A binder for this site had to cover a patch of exposed hydrophobic side chains, bordered by acidic ones, without stranding polar groups against it. The target was a carrier domain-containing protein from Actinomycetes. Structures and binding effects alike were computed, not measured.

Target sequence: MGLRTATRTGRGADINTDELSPESIQLWLTGLVARHVERPPMEIDRDVPLSEYGLDSVYVLALCADIEDHWGVSVEPTLMWDYPTIAGFGNALLELINESRPVS

Starting binder, 70 residues: SPSREEKLRDLLEEMLPVLIEMFERDDDADEEIIDLYDEVFEALERGAPASTERRLLREFIRLFKRRRRQ

The two are predicted to dock like this:
Amino acid sequence: MGLRTATRTGRGADINTDELSPESIQLWLTGLVARHVERPPMEIDRDVPLSEYGLDSVYVLALCADIEDHWGVSVEPTLMWDYPTIAGFGNALLELINESRPVS
Amino acid sequence: SPSREEKLRDLLEEMLPVLIEMFERDDDADEEIIDLYDEVFEALERGAPASTERRLLREFIRLFKRRRRQ
């Protein structure tokens, strides 16, 4: 079942960006992480593990909350342990979003 | 490497001090924070099925979203 795709592609959803690309997801994640750690986005390296920016596992839950609000997909927090960088996690998130959306 | 169940339990353990911090930093004692803390503590002490652990994680996420909204 394409869980939550109706909340993202349906009418009245707050999502109006259809930029589902590795670049857009990584940019969004970079901005989110930068805001959480209070650093400029240009200081956030997509290939550095998030733990090196001082994010602990509880703040991973906060990131999961923001992801669910923005993309409408439920993300298990343990996924961040499998893909601890923005690049790796962004690719996994893109796949999850595509599986939940019947775009084509 | 640790199983997914072990990772879930470790995450619940890390939620406890954050819930205490949230409660102590806001003089508005939020019964939801206290209740969630008690449920997480009970789940860790007695063990809980994965469905219960996921529900507690979702409750934490919901509480965090509400407080970040402020």
């Amino acid at each position: 079942m394409g869980l939550r795709t109706a909340t993202r592609t349906g009418r009245g959803a707050d999502i109006n960006t259809d930029e589902l690309s590795p670049e857009s997801i990584q940019l969004w994640l970079t901005g989110l992480v930068a805001r959480h750690v209070e650093r400029p986005p240009m200081e956030i390296d997509r290939d550095v593990p998030l733990s090196e920016y001082g994010l602990d596992s509880v703040y991973v839950l906060a990131l999961c909350a923001d992801i669910e609000d923005h993309w409408g997909v439920s993300v298990e927090p343990t996924l961040m342990w499998d893909y601890p960088t923005i690049a790796g996690f962004g690719n996994a998130l893109l796949e999850l979003i595509n599986e939940s959306r019947p775009v084509s | 490497s640790p199983s997914r169940e072990e990772k879930l339990r470790d995450l619940l353990e890390e939620m406890l001090p954050v819930l205490i911090e949230m409660f102590e930093r806001d003089d508005d004692a939020d019964e939801e924070i206290i209740d969630l803390y008690d449920e997480v503590f009970e789940a860790l002490e007695r063990g809980a099925p994965a469905s219960t652990e996921r529900r507690l994680l979702r409750e934490f996420i919901r509480l965090f979203k509400r407080r970040r909204r402020q």

Binder helices 1 and 3 met around target L61. Helix 1 extended toward S57, V58 and W81, and helix 3 toward A65 and D69. Throughout, numbered positions are the binder's, while residues written like L61 are the target's.

The first design changed L to I at position 11, P to R at 17 and F to L at 64. The leucine had touched S57, L61, P77 and W81, the proline nothing steadily, and the phenylalanine A62. The set was worth a look because it greatly improved predicted binding, and it became the incumbent. The isoleucine kept all but P77, the new leucine added L61, and the arginine stayed free. Better hydrophobic fit or relief of a proline-strained helix could have been responsible.

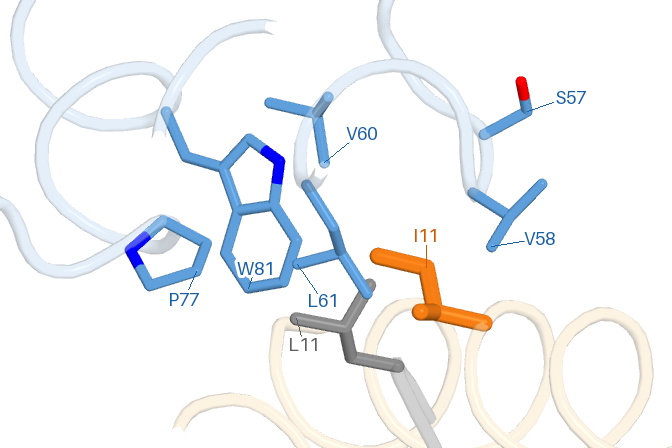
L to I at 11 near target S57, L61 and W81, with the old side chain gray, the new orange and the target blue. These views use one predicted model apiece and draw its polar contacts as dashes; some don't hold up in repeat predictions, and the text doesn't count them.

Next came R to A at position 4, K to N at 7 and R to Q at 68. Positions 4 and 7 had lain against W81, and the arginines had paired with D82 and D66 respectively. The prediction: a far worse binder. No reliable pose emerged, perhaps because both salt bridges and some cover for W81 were removed.

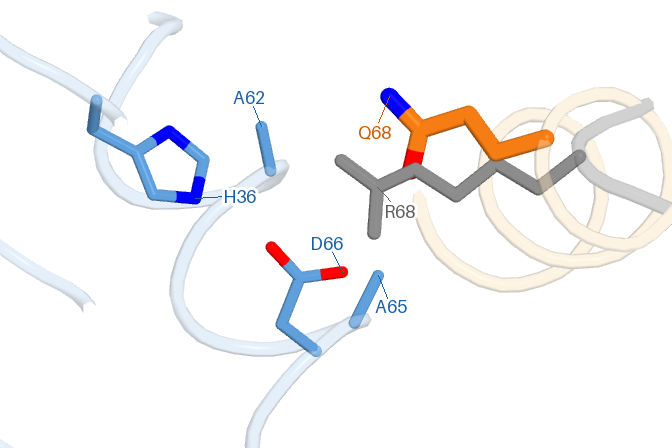
R to Q at 68, overlaid on the earlier pose, near target A62 and D66.

Another design combined R to L at position 4, K to R at 7, E to V at 14 and L to T at 64, replacing contacts with W81, D82, S57, V58, L61 and A62. With these applied, predicted binding fell sharply. The placement was uncertain, though a small, polar threonine plausibly suited the hydrophobic center poorly.

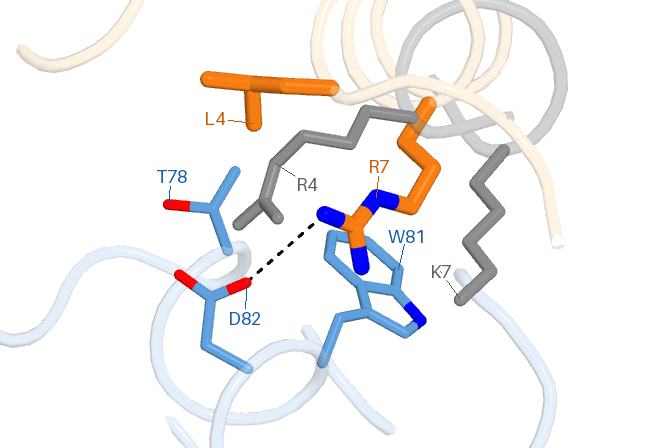
R to L at 4 and K to R at 7, near target T78, W81 and D82.

K to W at position 7, which had rested on W81, came with E to D at 39, away from the interface. From what the model said, the pair likely enhanced binding, and it became the incumbent. The tryptophan spread across V60, P77, T78 and W81 while position 39 stayed free, suggesting that the broad ring was the useful change.

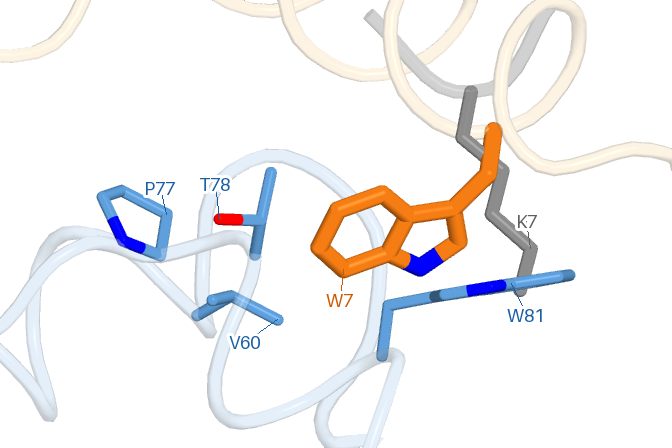
K to W at 7, near target V60, P77, T78 and W81.

S to Y at position 3 and D to N at 10 replaced residues that grazed W81 and S57 respectively. The pair merited a look because it severely impaired predicted binding. The tyrosine reached W81, but position 4 lost it, helix 3 lost P77 and the asparagine made no lasting contact. The added ring may have displaced better packing.

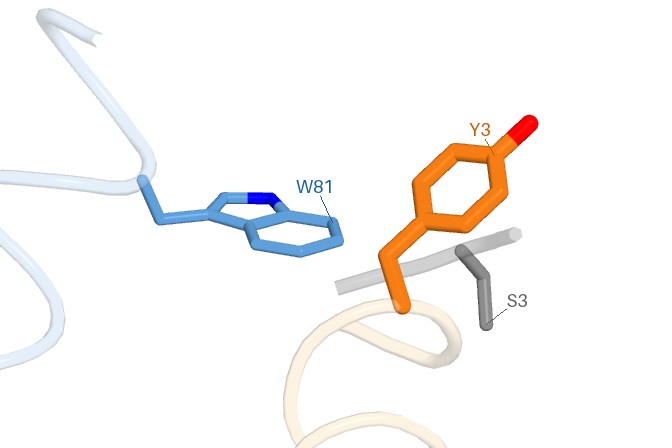
S to Y at 3, beside target W81.

R to N at position 4, L to Q at 8 and R to D at 54 altered packing on T78 and W81 and a salt bridge to E76. The computed result: a much worse binder. No dependable pose was found, but an aspartate facing E76 would be expected to repel it.

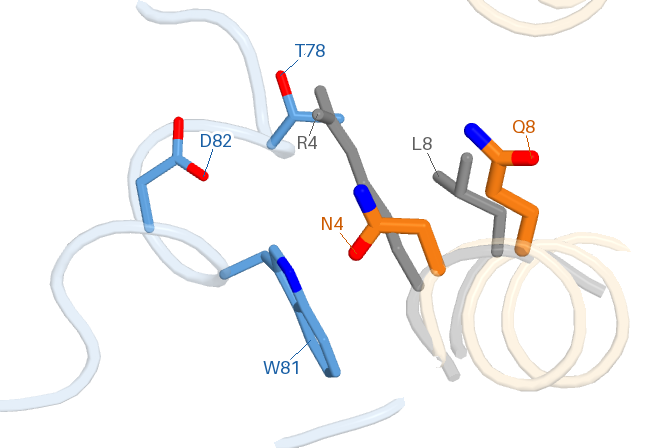
R to N at 4 and L to Q at 8, overlaid on the earlier pose, near target T78 and W81.

L to F at position 57 accompanied R to H at 58. The leucine had touched L61 and P77, and the arginine had bonded to E68, E76 and the V75 backbone. When these were applied, predicted binding went down. The phenylalanine kept only P77, and the histidine merely brushed S74 and E76, probably lacking the reach and charge to bridge the acids.

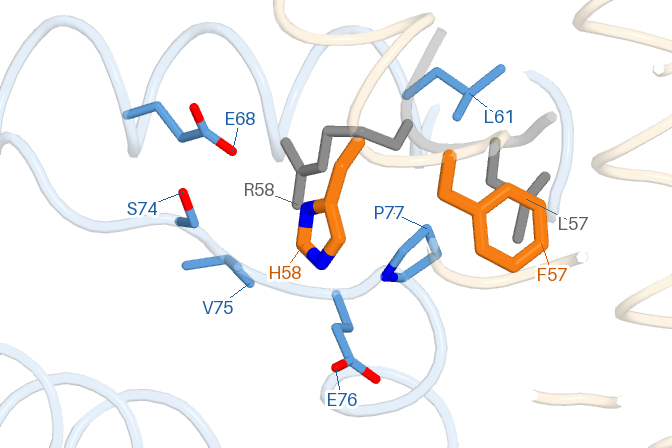
L to F at 57 and R to H at 58, near target L61, E68, E76 and P77.

The next mutations were R to I at position 4, W to L at 7, L to N at 8 and D to L at 10, in a stretch that covered V60, P77, T78 and W81 and grazed S57. According to the model, they likely diminished binding greatly. No convincing pose remained, and losing the broad tryptophan was one possible cause.

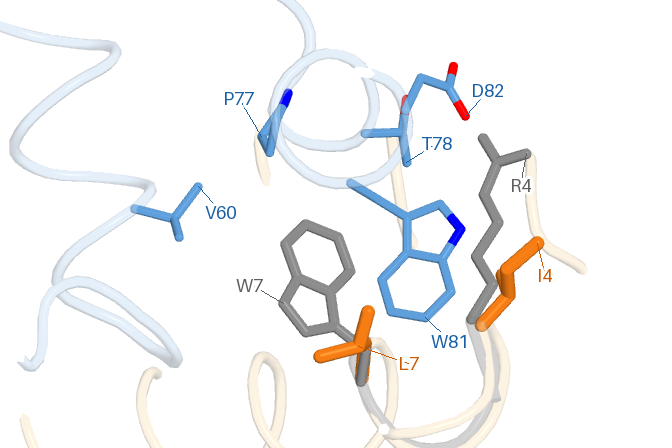
W to L at 7 and R to I at 4, overlaid on the earlier pose, near target V60, T78 and W81.

F to L at position 60 joined R to K at both 68 and 69. The ring had covered V58 and L61, and the arginines had paired with D66 and D69. The design deserved a look because predicted binding suffered badly. It had no reliable pose despite unchanged charge, hinting that ring size or arginine's hydrogen bonding mattered.

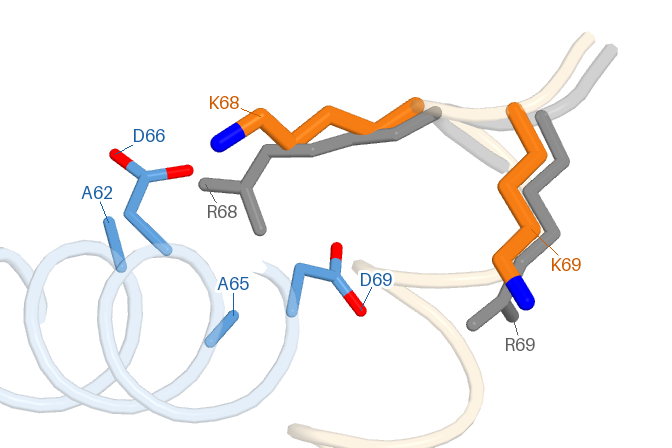
R to K at 68 and 69, overlaid on the earlier pose, near target D66 and D69.

R to I at position 4, M to L at 15 and R to H at 68 replaced contacts with T78 and W81, with L61, and with A62 and D66 respectively. The prediction: a far weaker binder. The isoleucine still packed, but the leucine only skimmed V58 and L61, the histidine disengaged, and position 69 lost its salt bridge. Shorter side chains seemed to leave these partners out of reach.

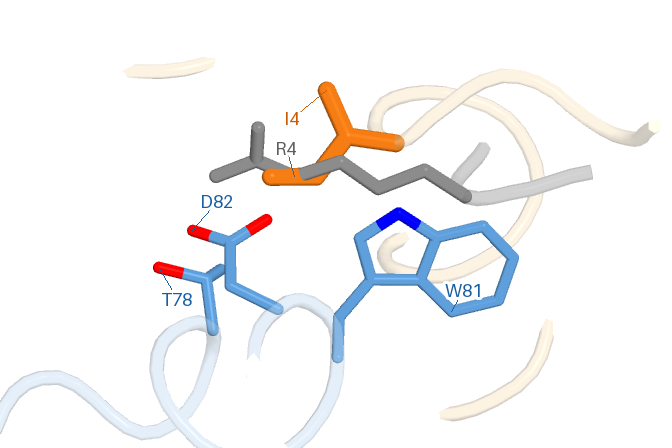
R to I at 4, near target T78 and W81.

Then came I to V at position 11, R to K at 54, L to Y at 57 and I to S at 61. Position 54 had paired with E76; the others met at L61, with position 61 also covering C64, A65 and P77. Once they were applied, predicted binding dropped steeply. The valine and tyrosine kept their partners, but the lysine traded E76 for S74 and the serine retained only L61, probably leaving the center underfilled.

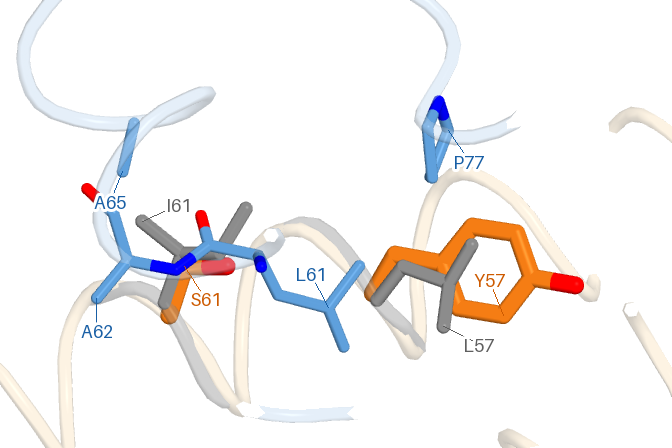
I to S at 61 and L to Y at 57, with the old binder overlaid on the new pose, near target L61, A65 and P77.

R to Y at position 4, L to I at 8, E to D at 14 and I to A at 33 followed. The old residues had touched, in order, T78 and W81, T78, V58, and nothing steadily. By the model's account, the set likely enhanced binding, and it became the incumbent. The tyrosine lay on T78 and W81, the aspartate added a hydrogen bond to S57, and positions 8 and 33 were free. Either the ring or the new bond could have helped.

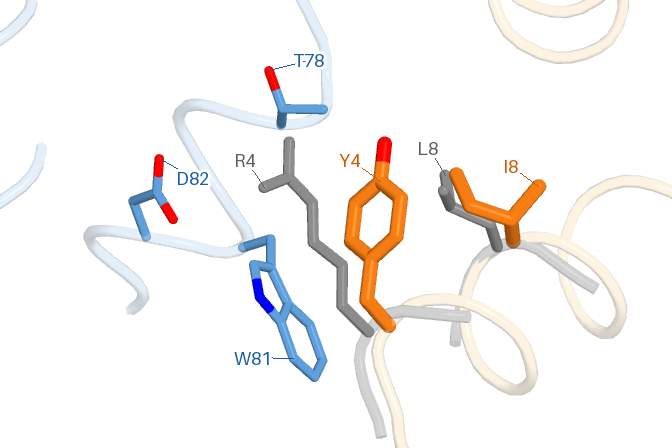
R to Y at 4 and L to I at 8, near target T78 and W81.

S to H at position 3 and Y to F at 4, both by W81, came with L to A at 57 and I to L at 61, both on L61 and P77. These were worth a look because they greatly impaired predicted binding. The binder adopted a different pose, with position 61 against H36, V58 and Y59. Reshaping the central side chains may have cost it its register.

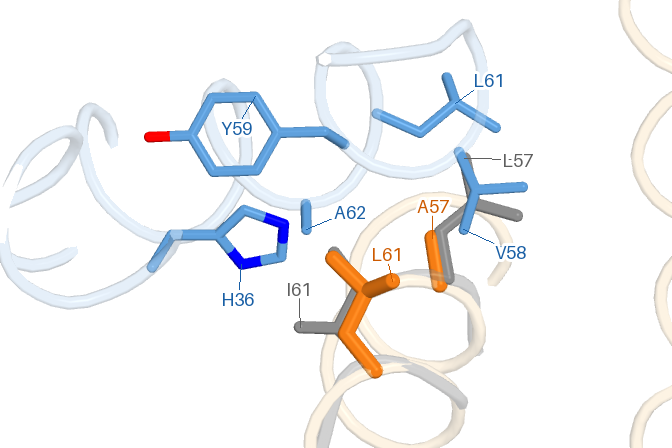
I to L at 61 and L to A at 57, with the old binder overlaid on the new pose, near target H36, Y59 and L61.

Y to M at position 4, W to M at 7 and D to A at 10 replaced rings on T78, V60 and W81 and a residue with a backbone hydrogen bond to S57. The modelled outcome: a much worse binder. Both methionines reached W81, but position 7 lost V60 and position 10 lost S57. Flexible chains were perhaps poor substitutes for flat rings.

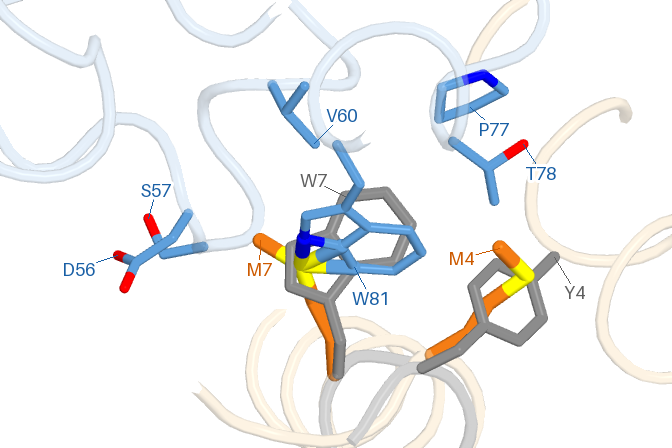
W to M at 7 and Y to M at 4, near target D56, V60 and W81.

D to M at position 10, F to Y at 60, L to Q at 64 and R to F at 68 altered contacts with S57, the patch formed by V58, L61, A62 and A65, and D66. With these in place, predicted binding plunged. No pose was trustworthy, though polar groups on that patch and a lost salt bridge were plausible costs.

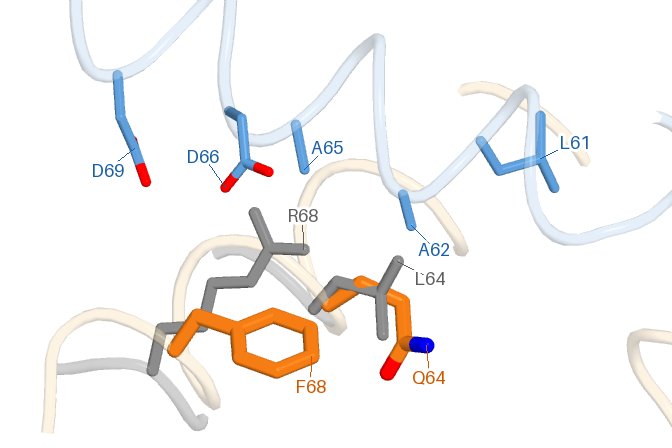
R to F at 68 and L to Q at 64, overlaid on the earlier pose, near target A62, A65 and D66.

F to Y at position 60, over V58 and L61, was also paired with K to I at 65, which had lain along A65 and D69 and bridged to E68. The model indicated that binding was likely much diminished. It gave no reliable pose, and either a buried hydroxyl or the missing charge could have been to blame.

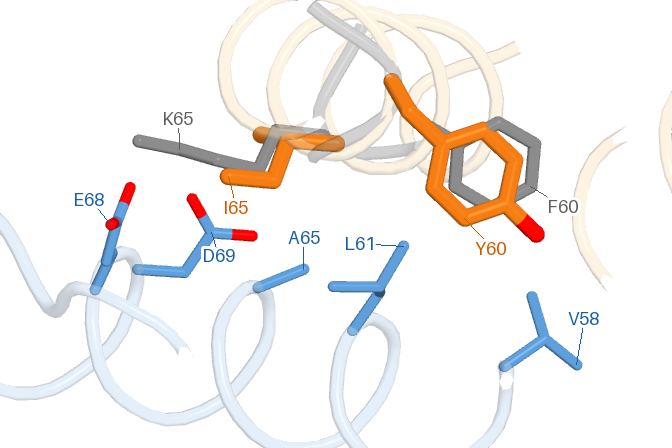
K to I at 65 and F to Y at 60, overlaid on the earlier pose, near target V58, L61 and E68.

D to N at position 10 and I to K at 11 changed residues that met S57, the isoleucine also touching L61. The pair warranted a look because it sharply impaired predicted binding. The pose was uncertain, but burying a lysine against L61 would probably be costly.

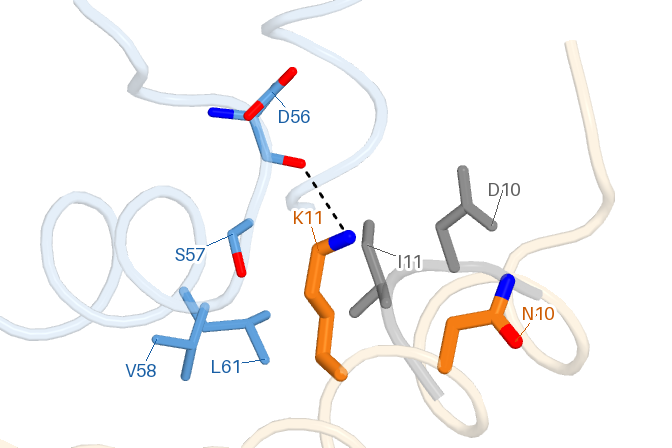
I to K at 11 and D to N at 10, near target S57 and L61.

R to G at position 17, which skimmed V58, accompanied L to M at 57, on L61 and P77. The prediction: essentially no change in binding, so the incumbent stayed. The methionine kept both partners and the glycine had none, suggesting that the arginine added little and that another aliphatic chain could serve at 57.

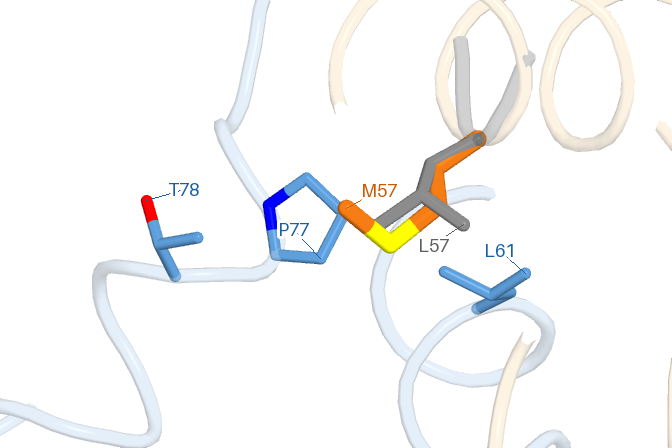
L to M at 57, near target L61 and P77.

I to S at position 11, D to Y at 14, R to Y at 58 and R to M at 68 replaced packing on L61 and V58 and polar bonds to S57, E68, S74, V75, E76 and D66. When they were applied, predicted binding fell heavily. No dependable pose appeared, plausibly because hydrophobic cover and charge pairing were weakened together.

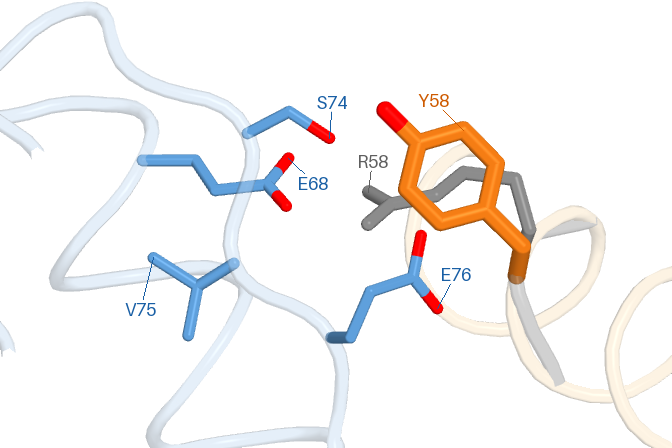
R to Y at 58, overlaid on the earlier pose, near target E68, S74 and E76.

The best design overall was the incumbent that introduced tyrosine at position 4, carrying all the mutations from the first, fourth and twelfth designs. It had a confidently modelled interface and was predicted to bind far better than the start.

Its sequence: SPSYEEWIRDILEDMLRVLIEMFERDDDADEEAIDLYDDVFEALERGAPASTERRLLREFIRLLKRRRRQ

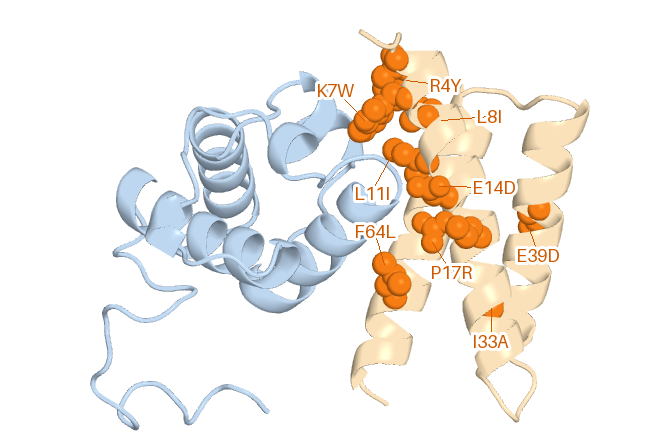
The whole final complex, with the target pale blue, the binder pale orange and side chains that differ from the start as orange spheres.

Because mutations always came in groups, individual preferences remained inferences. The predictions favored a hydrophobic center around V58, L61 and A65: isoleucine at positions 11 and 61, methionine at 15, valine at 18, leucine or methionine at 57, phenylalanine at 60 and leucine at 64. They favored tyrosine at 4 and tryptophan at 7 against W81, and aspartates at 10 and 14 beside S57. The acidic rim was best matched by arginine at 58 for E68 and E76, lysine at 65 for E68, and arginines at 68 and 69 for D66 and D69. The changes to avoid, by these predictions, were polar or undersized side chains in the center, loss of the ring at 7, and shortening, neutralizing or reversing the basic residues facing that rim.